# Side-chain swaps in a nanobody against a Maleae SCP domain

A loop tryptophan stands out in the site this nanobody faces on its target, an SCP domain-containing protein from Maleae. The site is mostly loops, which also present a phenylalanine, a methionine and backbone groups available for hydrogen bonding.

Target sequence: MESKVTILFTFLCISIFLEATKARHHPILRARTANPQEFLKVHNNVRRKIGLPPLQWDEKLAAVARVYTKTRATIDCRMVHSMGFYGENIFWGGEKQLWGARFAVNSWSHEKLFYDHKTNSCKPGQMCGHYTQMVWKDTKRLGCAREVCSNGAGELIICNYDPPGNWAGEKPY

Starting nanobody: QLQLVESGGGLVQAGGSMRLSCAASRNIDTLRLGWHRQAPGKQRELVAKIPLTVTEYADSVKGRFTISRDNTKNTVYLQMNSLKVEDTAVYYCAANDLDRLIGYWGQGTQVTVSS

In silico complex, binder last:
């Protein structure tokens, strides 16, 4: 029952509320309903702040991400890049915390702290490639997926980007 | 740092064949490799890819083009048969370093197919 059987319920509400809170705490249900607009919104927030046009959601990219993410989540849940030519960002989060699109995308965007735009370089020992892909000016399309690990190791989140970015010698913006 | 150098382009009559080569400055065993092209007035588009061993092709070239790699020579090839005027473009070799989230382009080689 939806937790929004609304107004009929003064004392019966507690039972319905408890069932709704069970659904909200079920990691598998949340992983299976990952919201495309949440992935897109966080990406486009980052892009807007530096004057880039927004990405558009692409269901072909998302379908590719879904198949690959499910495959990895079923096998060993390791962050292994696919064999495609799309740009690809991968996030893994352990089982002790609920993750999600916002957390994964924000973790990639925090690499900006290590990225020097003037020299187009990354602080030694750090990774900047997730951020620079997010803000690649020629990238137009985004498609992402989120899956819960079959082995209980947490969840895996993968985003595909087309055209791919991160070409050596080129600035993202 | 990886450098890619294309060769083998030039002028060819429609219906003819041509083989492009791309030499890499280092070992390519773990690189995703591909060919792209950019026709006049158009955006760069994927032609063929061979991420490690499995090949994929753009619909417009299936059955006519073959991508291959020779890891002992650090070289990727594009065999182009039954060439059409619409295959005229600058052809670019591409390599992706999976561990560093970085891609590399070659400088390009012109292919011109005359009718």
């Amino acid at each position: 029952m939806e937790s929004k059987v609304t107004i009929l319920f003064t004392f019966l509400c507690i039972s319905i509320f408890l069932e709704a809170t069970k659904a909200r705490h079920h990691p598998i249900l949340r992983a299976r309903t990952a919201n495309p607009q949440e992935f897109l919104k966080v990406h486009n927030n980052v892009r807007r702040k530096i004057g880039l046009p927004p990405l558009q959601w692409d269901e072909k990219l998302a379908a590719v991400a879904r198949v690959y993410t499910k495959t990895r989540a079923t096998i060993d849940c390791r962050m292994v890049h696919s064999m495609g030519f799309y740009g690809e960002n991968i996030f893994w989060g352990g089982e002790k915390q609920l993750w999600g699109a916002r957390f994964a995308v924000n973790s990639w965007s925090h690499e900006k702290l290590f990225y020097d735009h003037k020299t187009n370089s990354c602080k030694p020992g750090q990774m900047c490639g997730h951020y620079t892909q997010m803000v690649w000016k020629d990238t137009k399309r985004l498609g992402c997926a989120r899956e819960v690990c079959s082995n209980g190791a947490g969840e895996l989140i993968i985003c595909n980007y087309d055209p791919p970015g991160n070409w050596a010698g080129e600035k993202p913006y | 740092q990886l450098q890619l150098v294309e060769s083998g382009g030039g002028l060819v009559q429609a219906g003819g064949s041509m083989r492009l080569s791309c030499a890499a400055s280092r070992n390519i065993d773990t690189l995703r490799l591909g060919w792209h092209r950019q026709a006049p007035g158009k955006q760069r588009e994927l032609v063929a890819k061979i991420p490690l061993t499995v090949t994929e092709y753009a619909d417009s070239v299936k059955g006519r083009f073959t991508i291959s790699r020779d890891n002992t020579k650090n070289t990727v090839y594009l065999q182009m048969n039954s060439l059409k005027v619409e295959d005229t473009a600058v052809y670019y070799c591409a390599a992706n370093d999976l561990d560093r989230l970085i891609g590399y382009w070659g400088q390009g080689t012109q292919v011109t197919v005359s009718s």

All structures and effects on binding here are computed, not measured. Numbering runs sequentially along each chain and follows no antibody scheme. Each variant is made from, and compared with, the template: the best design so far. Swaps are always in the nanobody and carry forward only where stated.

## L52->I + Y104->G

L52 in CDR2 rests on target M83, and Y104 in CDR3 on target A168. What follows from moving the leucine's branch and removing the tyrosine's side chain?

Prediction: Computed binding goes down, and the pose becomes uncertain. Either swap may cost some packing.

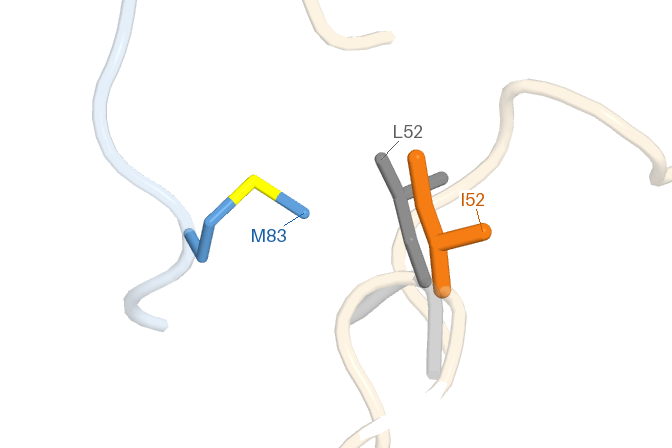
L52->I beside target M83, laid onto the template's pose, with the old side chain gray, the new one orange and the target blue. Each close-up shows one of several predicted models, with close polar atoms joined by dashes; the discussion ignores those that don't recur across predictions.

## L101->Y + Y104->D

In CDR3, L101 lies against target H81, M127, G129 and H130, its backbone hydrogen-bonded to target N166. How does a ring fare here, with aspartate replacing Y104 beside target A168?

Prediction: This is expected to be a much weaker binder, with no reliable placement. Tyrosine may crowd the leucine's niche, while a carboxylate is a poor partner for alanine's methyl group.

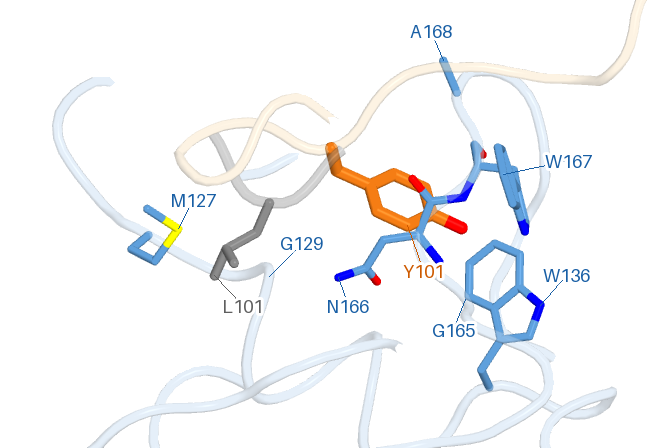
L101->Y on the template's pose, near target M127, G129, W136 and N166.

## R32->D + I102->T

R32 in CDR1 leans on target M83 and G84, hydrogen-bonding to the glycine's backbone, and I102 in CDR3 contacts target A168. What if the first reverses charge and the second turns polar?

Prediction: The pair is expected to reduce affinity sharply. No dependable pose emerges, but aspartate cannot donate arginine's hydrogen bond, and threonine offers less nonpolar surface; either could matter.

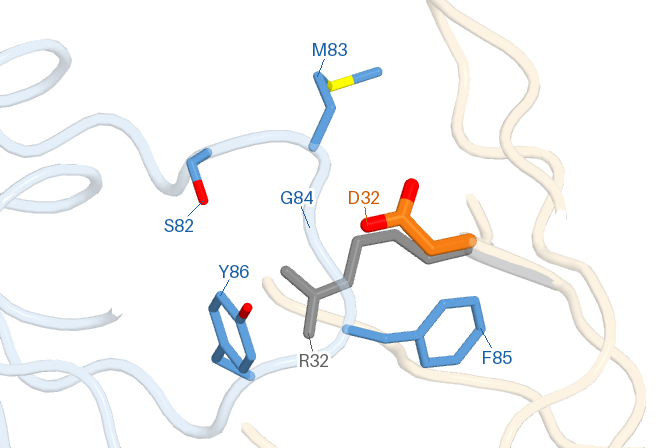
R32->D on the template's pose, along the target loop from S82 to Y86.

## I102->T + Y104->L

Binder I102 and Y104 both touch target A168. How do the smaller threonine and leucine compare?

Prediction: The variant underperforms badly in silico, and its contacts cannot be assigned. Trimming both side chains may leave that alanine poorly covered.

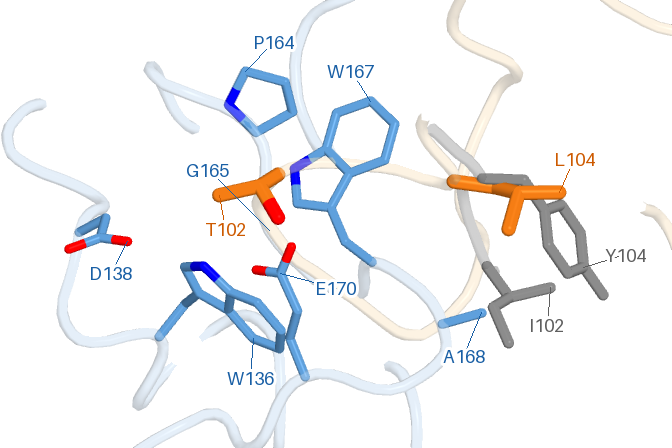
I102->T + Y104->L on the template's pose, near target W167, A168 and E170.

## L101->W + Y104->M

Binder L101 meets the target's helical G129 and H130, and binder Y104 covers target A168. What happens with a bulky indole at the first position and a flexible methionine at the second?

Prediction: Computed binding falls steeply, leaving the arrangement in doubt. Both newcomers are hydrophobic, so shape may matter more than hydrophobicity alone.

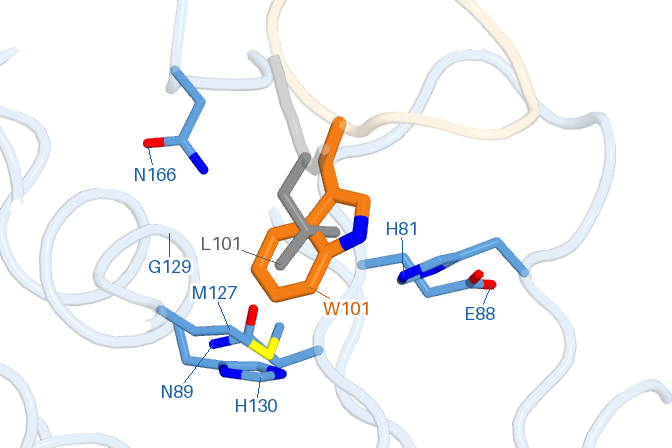
L101->W among target H81, M127, G129 and H130.

## R32->F + L101->D

Binder R32 donates a hydrogen bond to target G84, while binder L101 nestles beside target M127. What do a phenyl ring and an acid do in their places?

Prediction: A large loss of affinity is expected, and the complex is poorly defined. Phenylalanine has no side-chain donor, and partly burying aspartate probably strips away water without compensation.

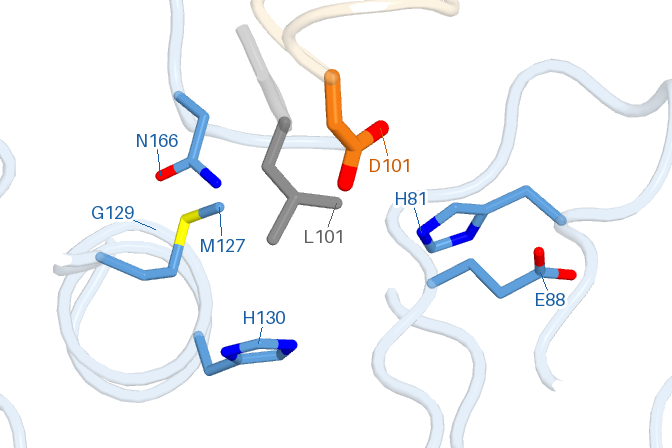
L101->D on the template's pose, facing target H81, E88, M127 and H130.

## L33->W + D99->V

L33 in CDR1 only grazes target F85, as D99 in CDR3 does target M127. What comes of adding hydrophobic surface at these margins?

Prediction: Computed binding drops heavily, with no trustworthy pose. Such faint original contacts do not explain the result.

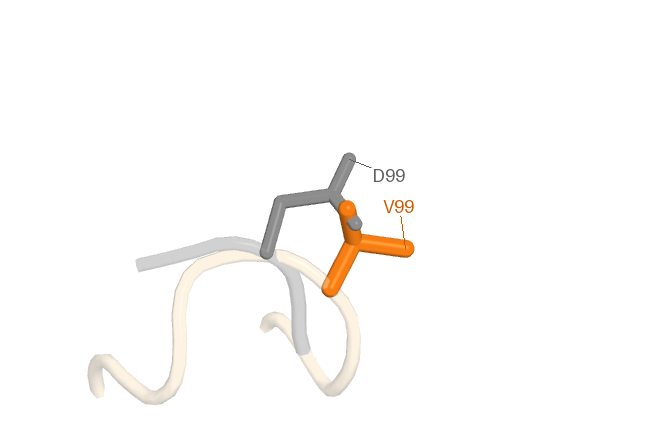
D99->V on the template's pose, with no target residue close enough to draw.

## N96->M + G103->I

In CDR3, N96 brushes target F85 and W167, and G103 makes backbone-to-backbone hydrogen bonds with target N166 and A168. How do larger, nonpolar residues fare?

Prediction: The variant is expected to bind far more weakly, and its position is unresolved. Isoleucine may resist a backbone shape that glycine adopts easily, though methionine's share cannot be separated.

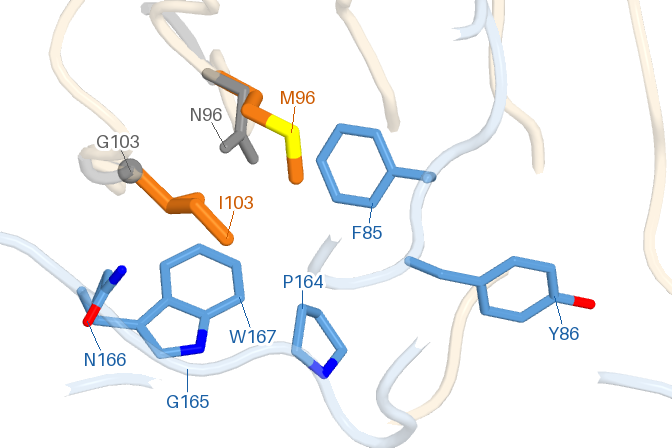
N96->M + G103->I near target F85, Y86, N166 and W167.

## R32->S + L98->Q

Binder R32 lies across target M83 and G84, and L98 in CDR3 touches target H81. What results from a short hydroxyl side chain and an amide?

Prediction: These swaps are expected to enhance affinity greatly, and the variant becomes the template. S32 keeps a hydrogen bond to the backbone of target G84. Q98 sits against target H81, M83 and E88, hydrogen-bonds to the backbone of target M83 and Y86, and bonds to H81 through its own backbone. Elsewhere, binder P51 gains contact with target G84, while binder L101 leaves target H81.

Glutamine plausibly satisfies backbone groups that leucine's side chain cannot, and serine may give it room, but neither swap is tested alone.

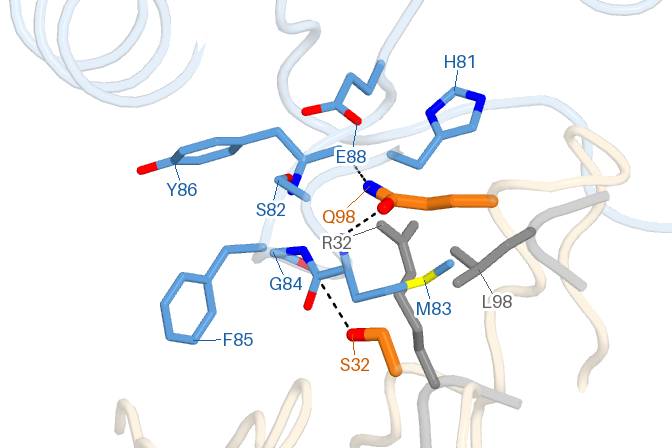
R32->S + L98->Q beside target H81, M83, G84, Y86 and E88.

## E56->D + L101->T

E56 in CDR2 rests against target F85, and binder L101 still meets target M127, G129 and H130. What does shortening both do?

Prediction: The result falls far behind the template in silico, without a settled pose. Both shorter side chains may fail to reach their partners.

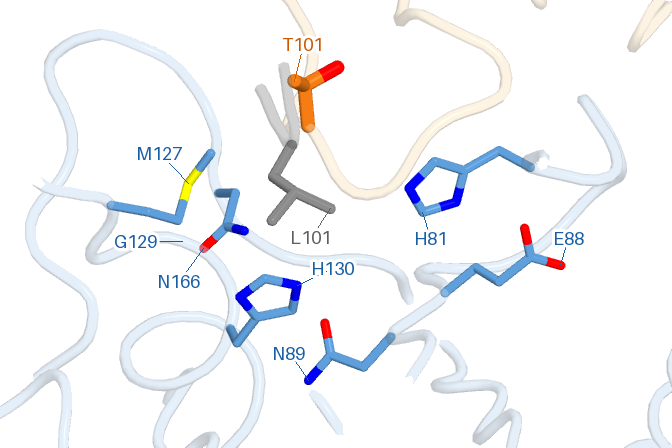
L101->T on the template's pose, near target M127, G129, H130 and N166.

## P51->Y + D99->A

P51 in CDR2 contacts target G84 and F85, while binder D99 skims target H81 and M83. How do tyrosine and alanine compare?

Prediction: The pair is expected to reduce affinity. Y51 finds no lasting partner, A99 only grazes target M127, and binder L52 loses target M83. Proline may help hold CDR2 against this loop.

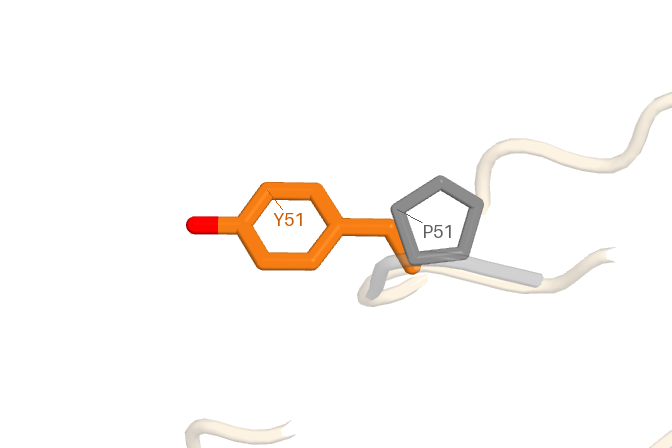
P51->Y, with the old binder laid onto the new pose and no target residue close enough to draw.

## S32->T + N96->S

Binder S32 hydrogen-bonds to the backbone of target G84, and binder N96 now lies on target W167. What if the first gains a methyl group and the second shrinks?

Prediction: Computed binding goes down sharply, and the new contacts are unclear. The methyl may crowd the target loop, or serine may fall short of the indole.

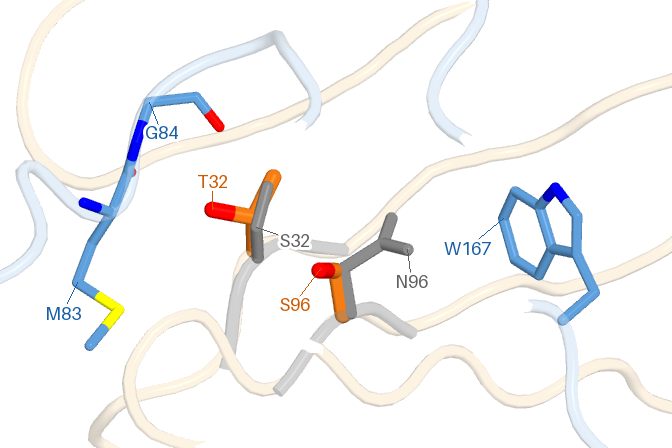
S32->T + N96->S on the template's pose, with target M83, G84 and W167.

## K49->S + L101->D

K49 in CDR2 lies along target F85 and hydrogen-bonds to its backbone; binder L101 adjoins target M127, G129 and H130. What do serine and aspartate bring?

Prediction: A much weaker binder is expected, with no clear docking geometry. Serine probably lacks lysine's reach, and aspartate again replaces a nonpolar contact with a charge.

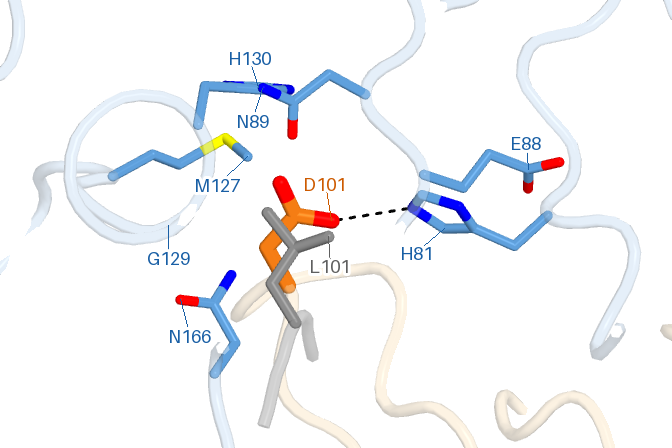
L101->D among target E88, M127, G129 and H130.

## N96->L + D99->N

Binder N96 contacts target W167, and binder D99 lightly touches target H81 and M83. What happens when the first turns nonpolar at similar size and the second loses its charge?

Prediction: Computed binding goes up, and both swaps join the template. L96 fits against target F85, Y86, P164 and W167, N99 stays peripheral, and binder S32 gains a hydrogen bond to the backbone of target F85. Leucine appears to suit this ring-lined patch between target loops. The contacts point to it, though removing the charge may also contribute.

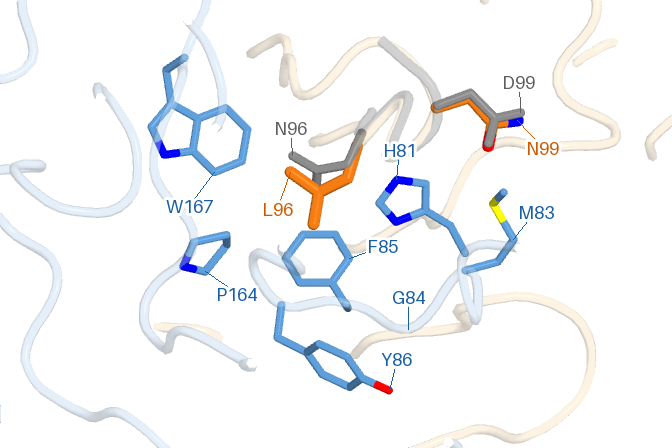
N96->L + D99->N with target H81, M83, F85, Y86, P164 and W167.

## Q98->H + G103->V

Binder Q98 now hydrogen-bonds to the backbone of target M83, G84 and Y86, while binder G103 pairs with target N166 and A168. How do imidazole and a branched side chain fare?

Prediction: The variant underperforms by a wide margin in silico and cannot be placed reliably. Histidine may miss the amide's bonding geometry, and valine may distort the backbone pairing.

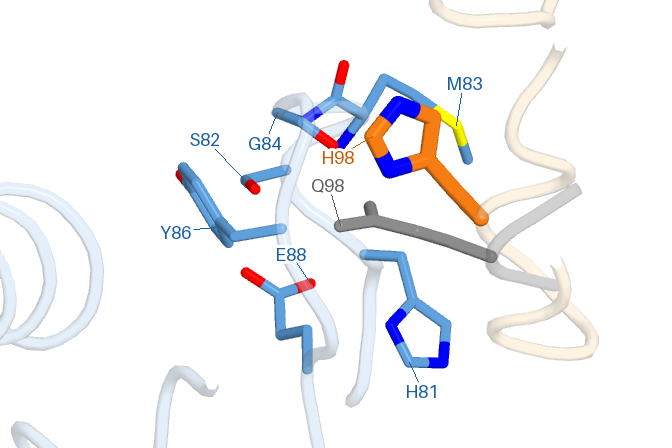
Q98->H on the template's pose, near target H81, M83, G84, Y86 and E88.

## A95->I + Q98->A

A95 in CDR3 scarcely reaches target W167, whereas binder Q98 bonds along the target loop and touches target H81 and E88. What follows from enlarging one and truncating the other?

Prediction: Expected affinity is greatly reduced, and the pose is indeterminate. Losing the amide's hydrogen bonds is a likely cost, and isoleucine might also disturb the base of CDR3.

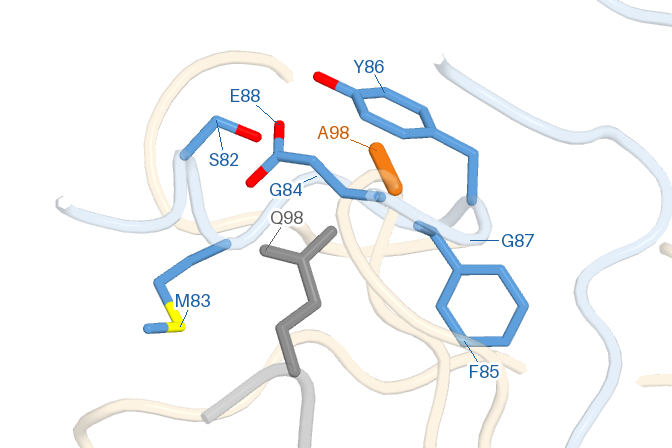
Q98->A on the template's pose, beside target M83, G84, Y86 and E88.

## A94->V + Y104->V

A94 in CDR3 tucks against target F85 and W167, and binder Y104 lies over target A168. What does valine do at both positions?

Prediction: Computed binding falls a long way, with no convincing pose. Valine may be too large beside the target's rings, or a poor substitute for tyrosine's broad face.

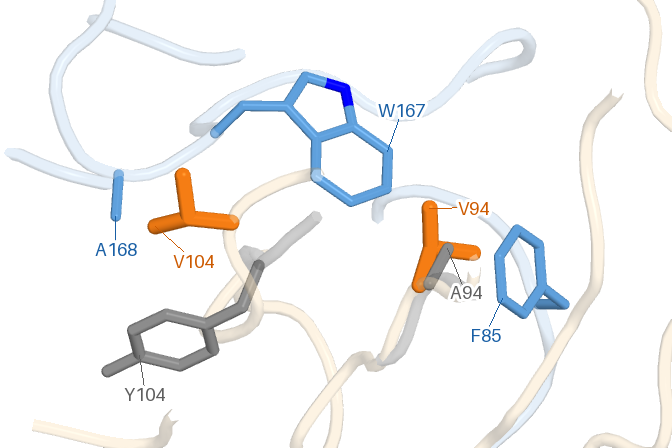
A94->V + Y104->V on the template's pose, with target F85, W167 and A168.

## R32->S + N96->L + L98->Q + D99->N

The best design overall carries these swaps. It is expected to be a much stronger binder than the start, although its interface is predicted with only moderate confidence.

Final nanobody: QLQLVESGGGLVQAGGSMRLSCAASRNIDTLSLGWHRQAPGKQRELVAKIPLTVTEYADSVKGRFTISRDNTKNTVYLQMNSLKVEDTAVYYCAALDQNRLIGYWGQGTQVTVSS

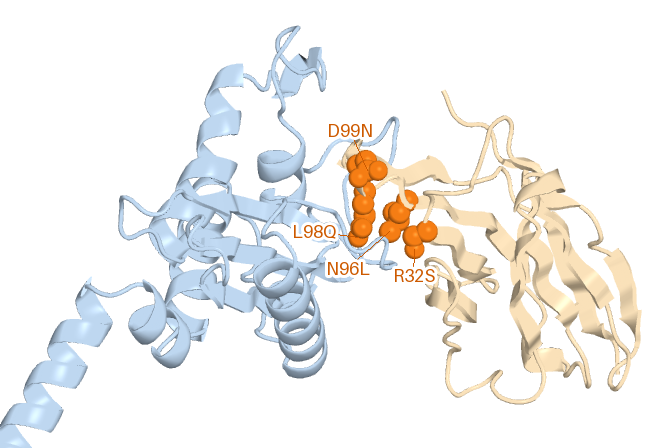
The whole final complex, with the target pale blue, the binder pale orange and side chains that differ from the start as orange spheres.

The predictions favor a binder that offers polar groups to the target's loop backbone and nonpolar surface to its rings. A small hydroxyl side chain at binder position 32 and an amide at 98 hydrogen-bond along target M83 to Y86. Leucine at 96 reaches target F85, Y86, P164 and W167, with the small binder A94 alongside. Binder H36 and K49 also cover target F85, and framework W105 meets target W167.

Around this core, the predictions favor keeping binder P51 and L52 against target G84 and M83, and leucine at 101 against target M127, G129 and H130. They also favor glycine at 103, whose backbone pairs with target N166 and A168, flanked by binder I102 and Y104.

They disfavor aromatic, acidic or small polar residues at 101, branched residues at 103, loss of the amide at 98 and loss of the ring at 104. Because every variant pairs its swaps, each of these single-position preferences remains an inference.